Q: An arginine sits amid leucine and isoleucine side chains on a helix of the target, a bacterial POTRA domain-containing protein. An 88-residue minibinder is modelled against that surface.

The target sequence is MFKGLLESESLLNLDILSELEIIGSHQEFFPEQKTKIVTVNKLKISDQKIKLVIDLISKKYIKPEWYALFWDNKIVYVVFEDTIFKLKNTNPWDLSEIKLLTKYATSNGILKKHIDEMRLTMINFDSPRANNSLTNR

The starting binder is SKAEEELKANIKRLLLLKLKLSSLFKQLDEAMEDGSASEEEIEAIQKAITKTEYEIADLNYKYPYITNYIILEYARENGYKVDDGDIQ

Modelled complex:
């Protein structure tokens, strides 16, 4: 069973969300970005469907300069337009894998801090969110 | 009051942990770019990052009402320097 984080604003259209099991949703405010309010969808995806889902997102749905995150206890998938990185979900993550991921992401307009904070975001997946995240950070 | 002082202490703790995490990532970047850092030195930084991430996550779980807005307001009121993006 995979957990996933998929931002509504990262998608060329929202139709794929109706095909996915969304177990929670919240908004985050990023004042430094062009898209300042982001809707984060928390997903649950079966092992049988994960490769189909990430391929569809990568090839047909995700916008340039965005990414989506999917993981289980063994694997982390970082999904970009037309490119999917597969990392071992170890503790800590492998530095050579992180270095390649970071170089690709920053070359494609993603801030390094978002890659640095990726693990914390995953660890916080089950954390409750205050309603104040809907108004402003 | 006692409750207000405890709240401020937890806001401060979360602020300091987030600043520590930002600093640790800068240390990791420098160690990897330097090329003279040993594998053991790099691994120590990674362990500190992991420990700090779990401490932050524990506070986020226990105190979900301490938003980034509240942390930034506390930092401003108390003279902490915070770069954009240091607080997630």
């Amino acid at each position: 069973m995979f957990k996933g984080l998929l931002e509504s604003e990262s998608l060329l259209n929202l139709d794929i969300l109706s095909e996915l099991e969304i177990i929670g949703s919240h908004q985050e405010f990023f004042p430094e970005q062009k898209t300042k309010i982001v809707t984060v969808n928390k997903l649950k995806i079966s092992d049988q469907k994960i490769k189909l889902v990430i391929d569809l997102i990568s090839k047909k749905y995700i916008k340039p300069e965005w990414y989506a995150l999917f993981w289980d206890n063994k694997i982390v998938y970082v999904v970009f337009e037309d490119t999917i990185f597969k990392l071992k979900n170890t503790n800590p993550w492998d530095l050579s894998e992180i270095k390649l991921l970071t170089k690709y992401a920053t070359s494609n307009g993603i801030l390094k801090k978002h890659i640095d904070e990726m693990r914390l975001t995953m660890i916080n997946f089950d954390s409750p969110r205050a309603n104040n995240s809907l108004t402003n950070r | 009051s006692k409750a207000e002082e405890e709240l401020k202490a937890n806001i401060k703790r979360l602020l300091l942990l987030k600043l520590k995490l930002s600093s640790l990532f800068k240390q990791l970047d420098e160690a990897m770019e330097d090329g003279s850092a040993s594998e053991e030195e790099i691994e120590a930084i990674q362990k500190a990052i992991t420990k700090t991430e779990y401490e932050i996550a524990d506070l986020n779980y226990k105190y979900p009402y301490i938003t980034n807005y509240i942390i930034l307001e506390y930092a401003r009121e108390n003279g902490y320097k915070v770069d954009d993006g240091d607080i997630q």

How do they meet?

A: The binder's second helix lies across target Arg119, Leu120, Ile123 and Asn124, while its first reaches target Leu95, Lys112 and Asp116. All structures and binding effects here are computed, not measured. Each design mutates the best design so far and is compared with it.

Q: Binder Gln46 touches target Pro92 and Leu95, and Pro64 touches target Pro128 and Arg129; Thr52 and Tyr69 lack steady contacts. Is Q46K+T52I+P64L+Y69R likely to harm binding?

A: Yes, it is predicted to be very harmful. No reliable complex emerges, and no single mutation can be blamed.

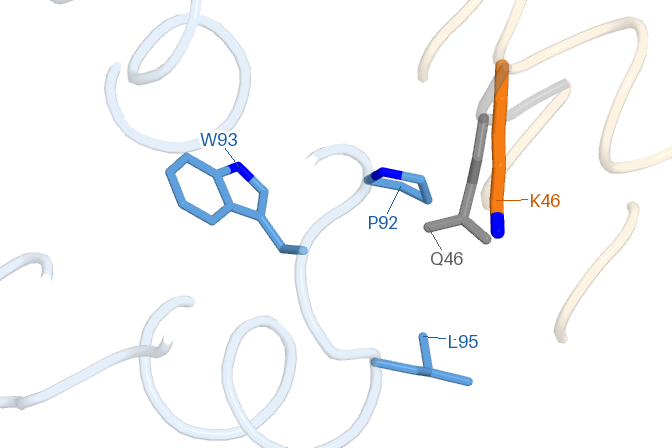
Q46K by target Pro92, Trp93 and Leu95, with the old side chain gray, the new one orange and target residues blue. In every panel, a dashed line is a polar contact in that particular model; a bond that most other predictions lack is treated as absent in the text.

Q: Binder Met32 rests on target Leu95, which Ile42 grazes; Glu53 lies against target Arg119 and Leu120, and Tyr54 against Ile123. Is M32E+I42M+E53R+Y54F an upgrade or a downgrade?

A: A large predicted downgrade, with no dependable placement. New charges beside the target's leucine and arginine are plausible causes.

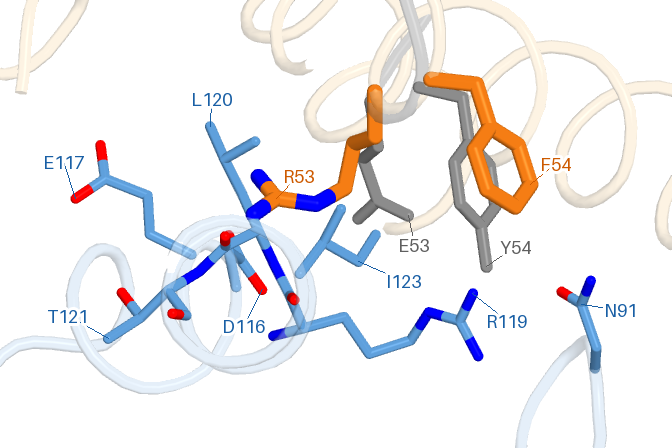
E53R+Y54F overlaid on the earlier pose, near target Arg119, Leu120 and Ile123.

Q: Binder Phe25 touches target Asp116, Thr50 hydrogen-bonds to target Asn91, Tyr54 covers target Ile123, and Gln88 meets target Glu117. Does F25L+T50L+Y54V+Q88N strengthen, weaken or preserve binding?

A: It weakens it greatly, by this estimate. Leu25 keeps its contact and Asn88 gains a backbone hydrogen bond with target Lys113. But Leu50 cannot form threonine's hydrogen bond and the shorter Val54 leaves Ile123, both possible costs.

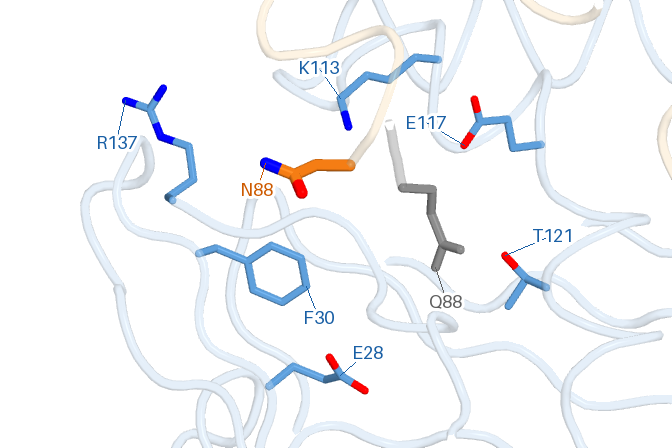
Q88N near target Lys113 and Glu117.

Q: Does E53G, removing the side chain against target Arg119 and Leu120, disrupt association?

A: Yes, in the prediction. Gly53 only brushes target Leu120 and Ile123, and the binder shifts, with Leu21 and Phe25 replacing Ile56 on Leu120. Glycine probably leaves a gap and may loosen the helix.

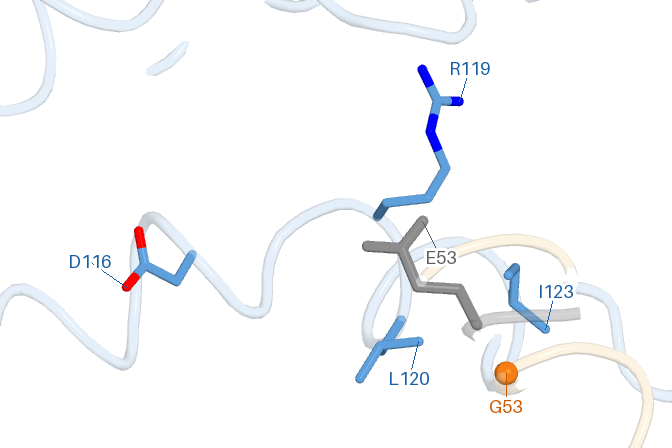
E53G near target Arg119, Leu120 and Ile123.

Q: Binder Ala57 sits on target Ile123. Is A57V likely to be harmful?

A: No, it is likely neutral. Valine also reaches target Asn124, while binder Tyr61 loses target Ser127, so gains and losses may cancel. The starting design stays.

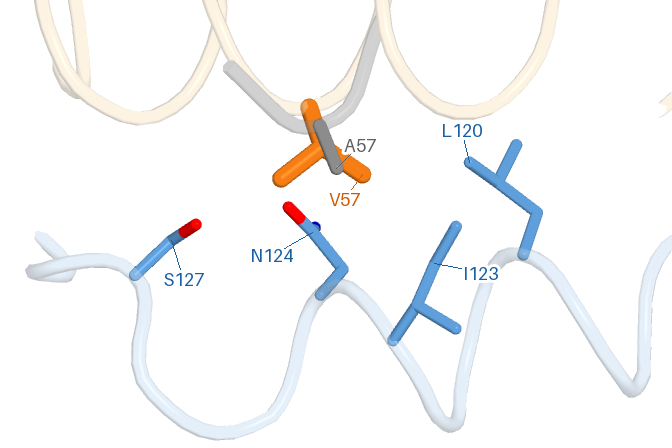
A57V beside target Ile123 and Asn124.

Q: Is P64L, at the loop residue touching target Pro128 and Arg129, an upgrade or a downgrade?

A: A predicted downgrade. The pose moves, and leucine only skims those residues and Ala130. Proline's rigid ring may hold the binder's loop in shape.

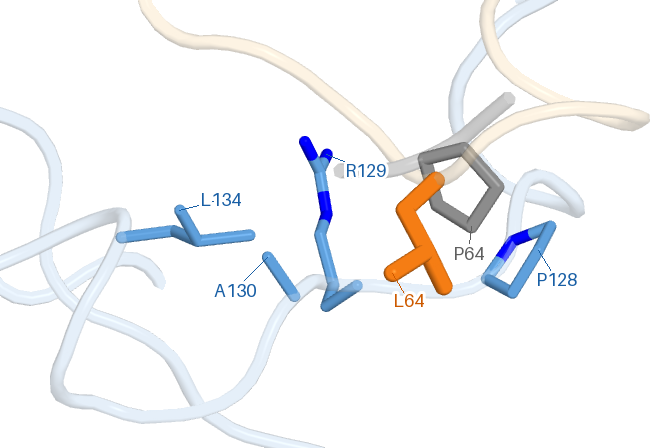
P64L near target Pro128, Arg129 and Ala130.

Q: What is your estimate for E53R alone, replacing the glutamate against target Arg119 and Leu120?

A: Much weaker predicted binding, with no credible pose. A bulky positive side chain probably crowds and repels Arg119. This could suffice to explain the earlier result with M32E+I42M+E53R+Y54F.

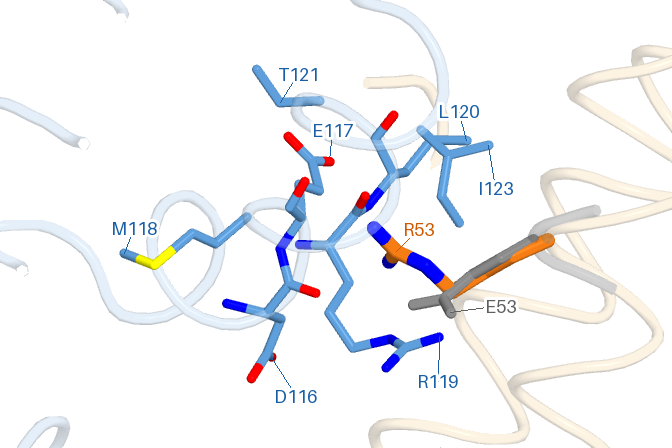
E53R overlaid on the earlier pose, by target Arg119 and Leu120.

Q: Binder Asp29 forms a salt bridge with target Lys112 near Asp116, which Phe25 touches. Glu53 meets target Arg119, and Tyr69 is free. Does F25K+D29E+E53D+Y69W disrupt association?

A: Yes, severely in the model, which cannot place the binder confidently. Aspartate keeps the charge at 53 but may be too short, though the other mutations cloud that inference.

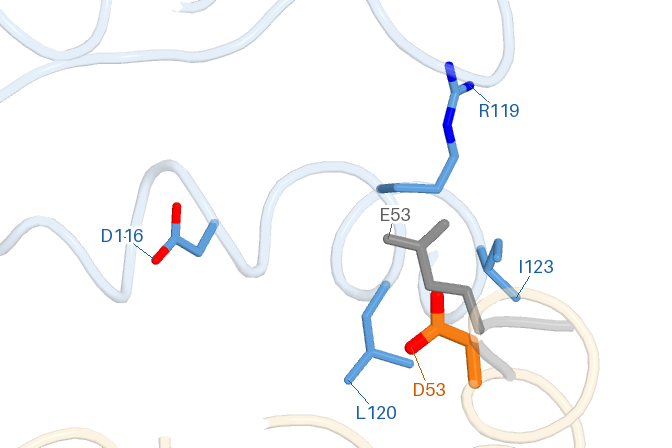
E53D near target Arg119 and Leu120.

Q: Binder Glu53, Ala57 and Gln88 touch target Arg119, Ile123 and Glu117 respectively, while Tyr69 has no steady partner. Is E53Q+A57K+Y69L+Q88E likely to be harmful?

A: Yes, very likely, and badly; the pose is unresolved. Suspects include the charge lost at 53, lysine against hydrophobic Ile123, and glutamate approaching glutamate.

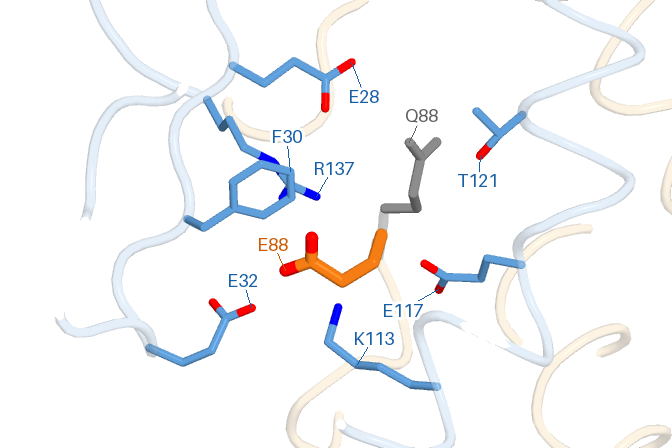
Q88E overlaid on the earlier pose, near target Lys113 and Glu117.

Q: Binder Phe25 touches target Asp116, Asp29 pairs with target Lys112, Asn68 is free, and Gly85 grazes target Lys113 and Glu117. Is F25N+D29L+N68Q+G85D an upgrade or a downgrade?

A: A steep predicted downgrade. Leu29 still touches Lys112 but cannot form the salt bridge, a plausible cost. The binder shifts, and a new bridge from its Lys18 to target Glu117 apparently does not compensate.

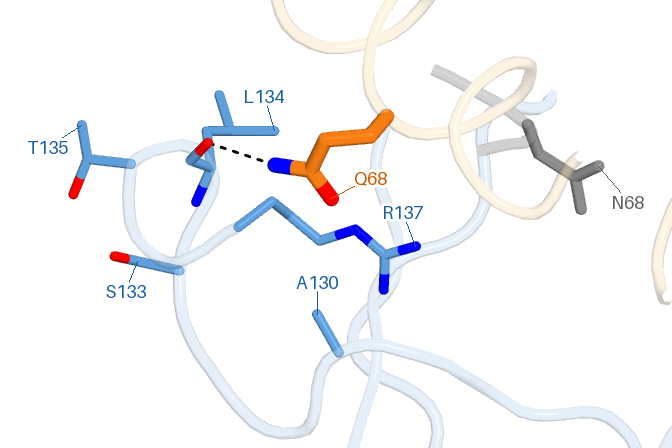
N68Q near target Ala130 and Ser133, with the old binder overlaid on the new pose.

Q: Binder Phe25, Asp29, Ile42 and Glu53 lie by target Asp116, Lys112, Leu95 and Arg119 respectively. Does F25M+D29N+I42Y+E53D strengthen, weaken or preserve binding?

A: It weakens it sharply, by this estimate, leaving no trustworthy pose. Neutralizing 29 and shortening 53 could undermine contacts with both positive target residues.

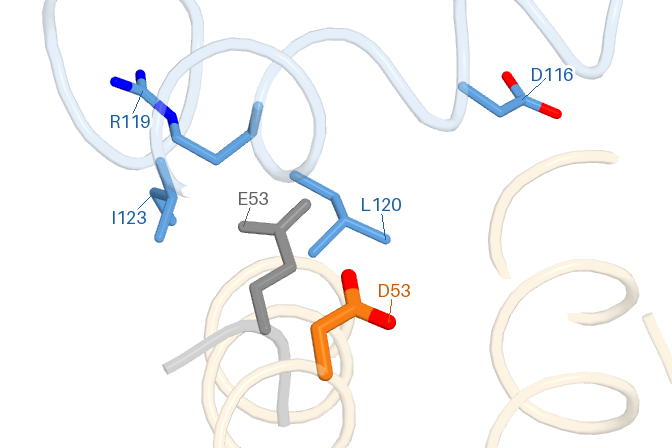
E53D beside target Arg119 and Leu120.

Q: Does P64R, replacing the proline against target Pro128 and Arg129, disrupt association?

A: Yes, it is predicted to. Arginine keeps only Pro128. Since leucine also does worse here, losing proline's shape is a likelier explanation than charge alone.

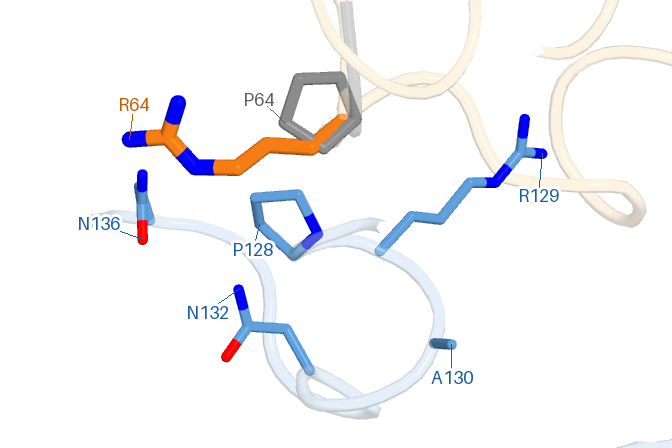
P64R near target Pro128 and Arg129.

Q: Binder Asn60 hydrogen-bonds to target Asn124 and Ser127, Tyr61 covers target Ser127 and Pro128, Phe25 meets target Asp116, and Thr67 is free. Is F25T+N60Y+Y61T+T67Q likely to be harmful?

A: Yes, likely harmful. In a shifted pose, Gln67 hydrogen-bonds to target Asn124 and Arg129. However, Tyr60 lacks asparagine's bonds and Thr61 loses contact, which may outweigh that gain.

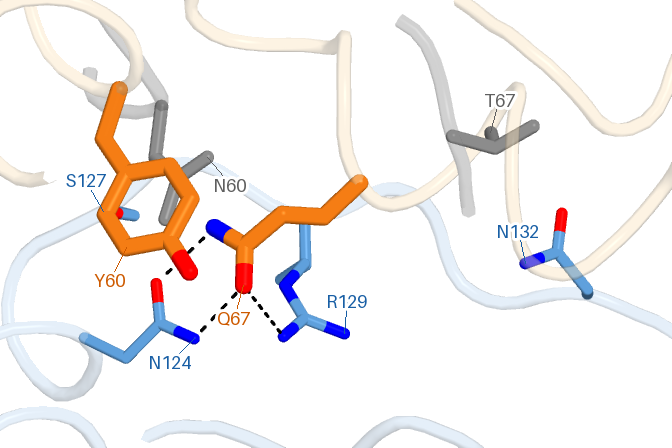
N60Y+T67Q near target Asn124, Ser127 and Arg129.

Q: Binder Asn68, on the third helix, has no steady contact. Is N68D an upgrade or a downgrade?

A: A predicted upgrade, and it becomes the best design so far. Asp68 has no steady partner either, so contacts do not explain the gain. Longer-range attraction to target Arg129 is one possibility.

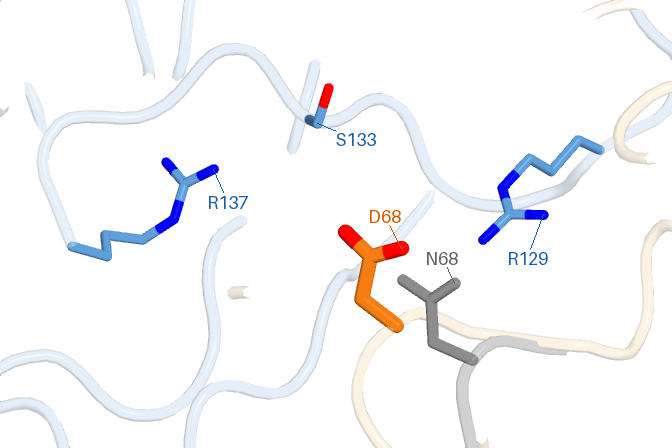
N68D near target Arg129, Ser133 and Arg137.

Q: With Asp68 in place, binder Lys26 is free, Ala57 touches target Ile123, Tyr69 touches target Pro31, and Gly85's backbone bonds to target Lys113. Your estimate for K26E+A57V+Y69R+G85D?

A: Binding is predicted to weaken. Val57 adds target Asn124 and Asp85 keeps the backbone bond, but Arg69 leaves Pro31. A57V was neutral earlier, so suspicion falls on the other mutations.

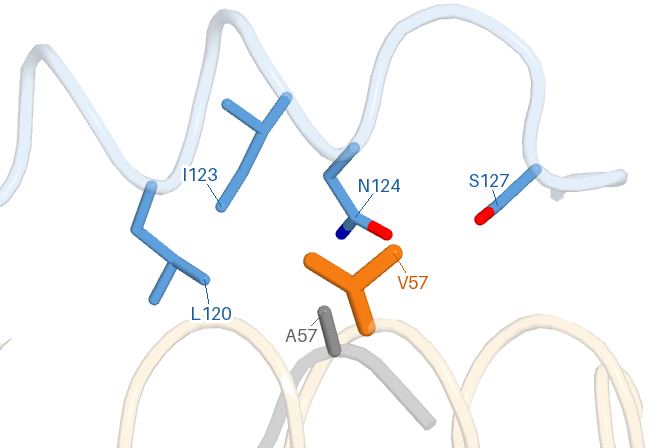
A57V by target Ile123 and Asn124.

Q: Binder Gln46, Asn60 and Tyr61 touch target Pro92, Asn124 and Pro128 respectively, and Gly85 bonds to target Lys113. Does Q46K+N60Q+Y61L+G85D disrupt association?

A: Yes, strongly in the prediction. Asp85 loses the backbone bond, yet Lys46 adds target Leu95, Gln60 hydrogen-bonds to Asn124, and Leu61 keeps its contacts. These changes hardly explain so large a drop.

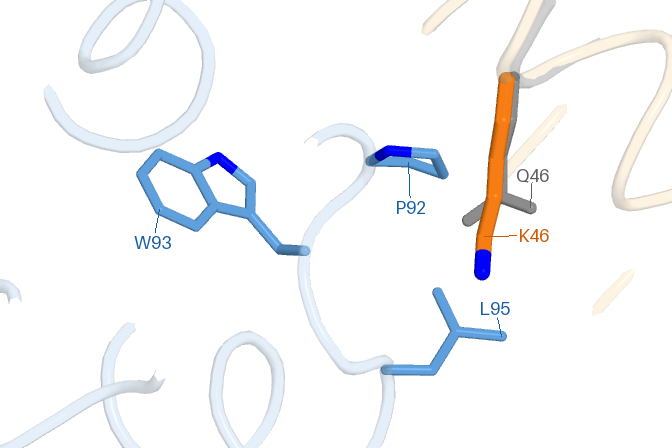
Q46K by target Pro92 and Leu95.

Q: Binder Phe25 touches target Asp116, Gln46 touches target Pro92, Tyr61 covers target Ser127 and Pro128, and Thr67 is free. Is F25Y+Q46K+Y61L+T67S likely to be harmful?

A: Yes, the expected harm is large. Tyr25 bonds to Asp116's backbone, but Leu61 loses contact. Q46K and Y61L also appear in the previous design, making both suspects without isolating either.

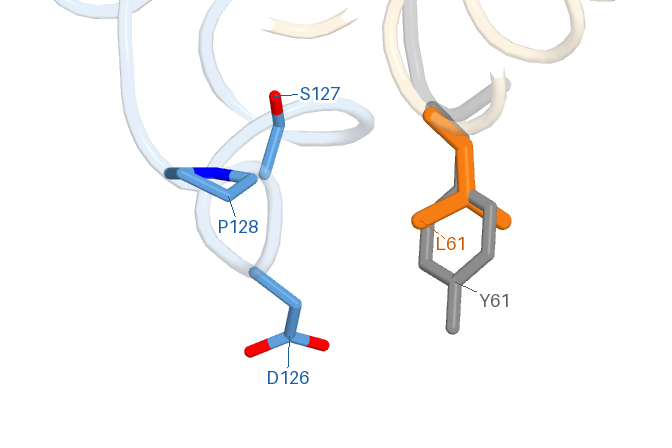
Y61L near target Asp126, Ser127 and Pro128.

Q: Binder Gln46 meets target Pro92, Glu53 meets target Arg119, and Tyr61 and Pro64 share target Pro128. Is Q46A+E53I+Y61I+P64M an upgrade or a downgrade?

A: A major predicted downgrade, with no convincing complex. It replaces both Glu53 and Pro64, whose single substitutions each did worse.

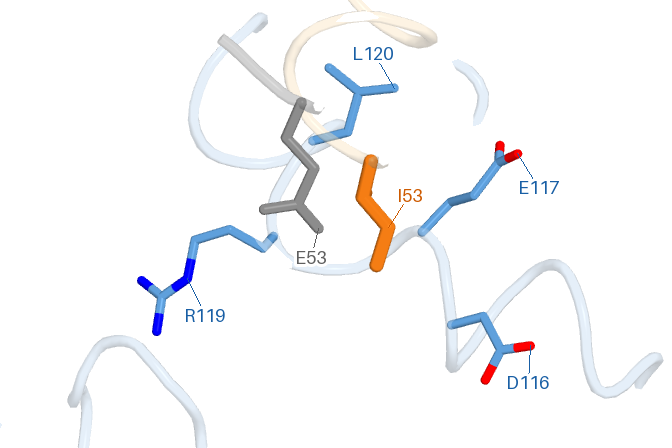
E53I overlaid on the earlier pose, by target Arg119 and Leu120.

Q: Binder Ala57 touches target Ile123, Asp86 grazes target Lys113, and Thr67 and Tyr74 lack steady contacts. Does A57V+T67Q+Y74K+D86I strengthen, weaken or preserve binding?

A: It strengthens it, by this estimate, and is carried forward. The pose shifts: Val57 and Gln67 reach target Asn124, the latter by a hydrogen bond, Lys74 lies on target Phe29 and Pro31, and Ile86 brushes target Gln27. Binder Asn60 and Tyr61 also gain hydrogen bonds. The broader interface probably helps, but no mutation earns the credit alone.

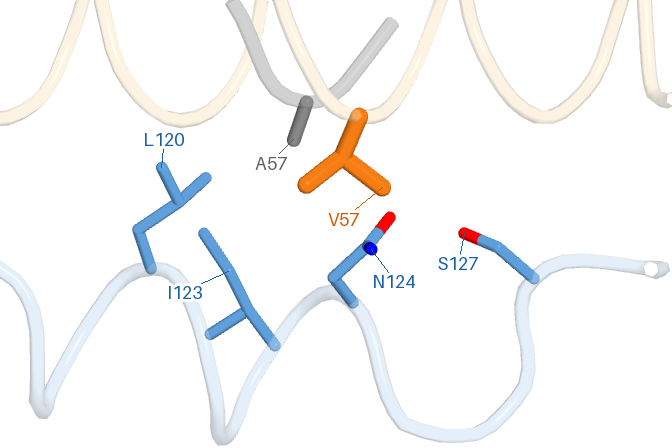
A57V near target Leu120, Ile123 and Asn124.

Q: Which design is best overall?

A: The one carrying A57V+T67Q+N68D+Y74K+D86I, which has a confidently modelled interface and better predicted binding than the start.

Its sequence is SKAEEELKANIKRLLLLKLKLSSLFKQLDEAMEDGSASEEEIEAIQKAITKTEYEIVDLNYKYPYIQDYIILEKARENGYKVDDGIIQ

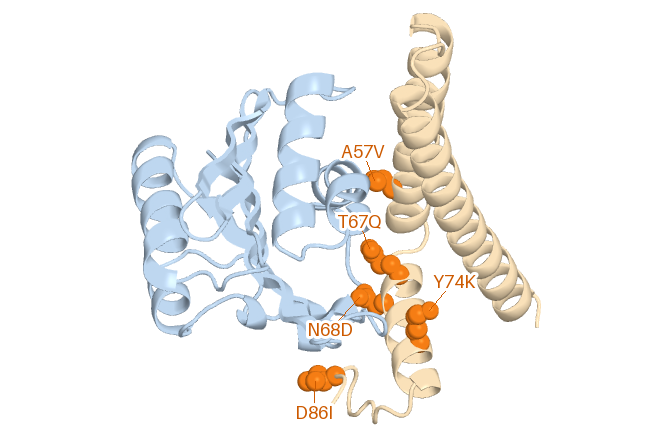
The final complex, with the target pale blue, the binder pale orange and changed side chains as orange spheres.

Q: What does this target want from a binder?

A: The predictions favor glutamate at binder position 53, against target Arg119 and Leu120, and proline at 64, against target Pro128. Alanine or valine suits 57, on target Ile123. Aspartate is favored at 68, and in the final model it forms a salt bridge with target Arg129.

With less certainty, since these positions change only in groups, they favor Asp29 pairing with target Lys112, hydrogen-bonding side chains at 50 for target Asn91 and at 60 and 67 for target Asn124, and aromatic rings at 25, 54 and 61. The final model also spreads the binder's third helix and tail over target Phe29 and Ile37.

The predictions argue against arginine or glycine at 53, leucine or arginine at 64, and trading several established contacts at once, even when new ones appear.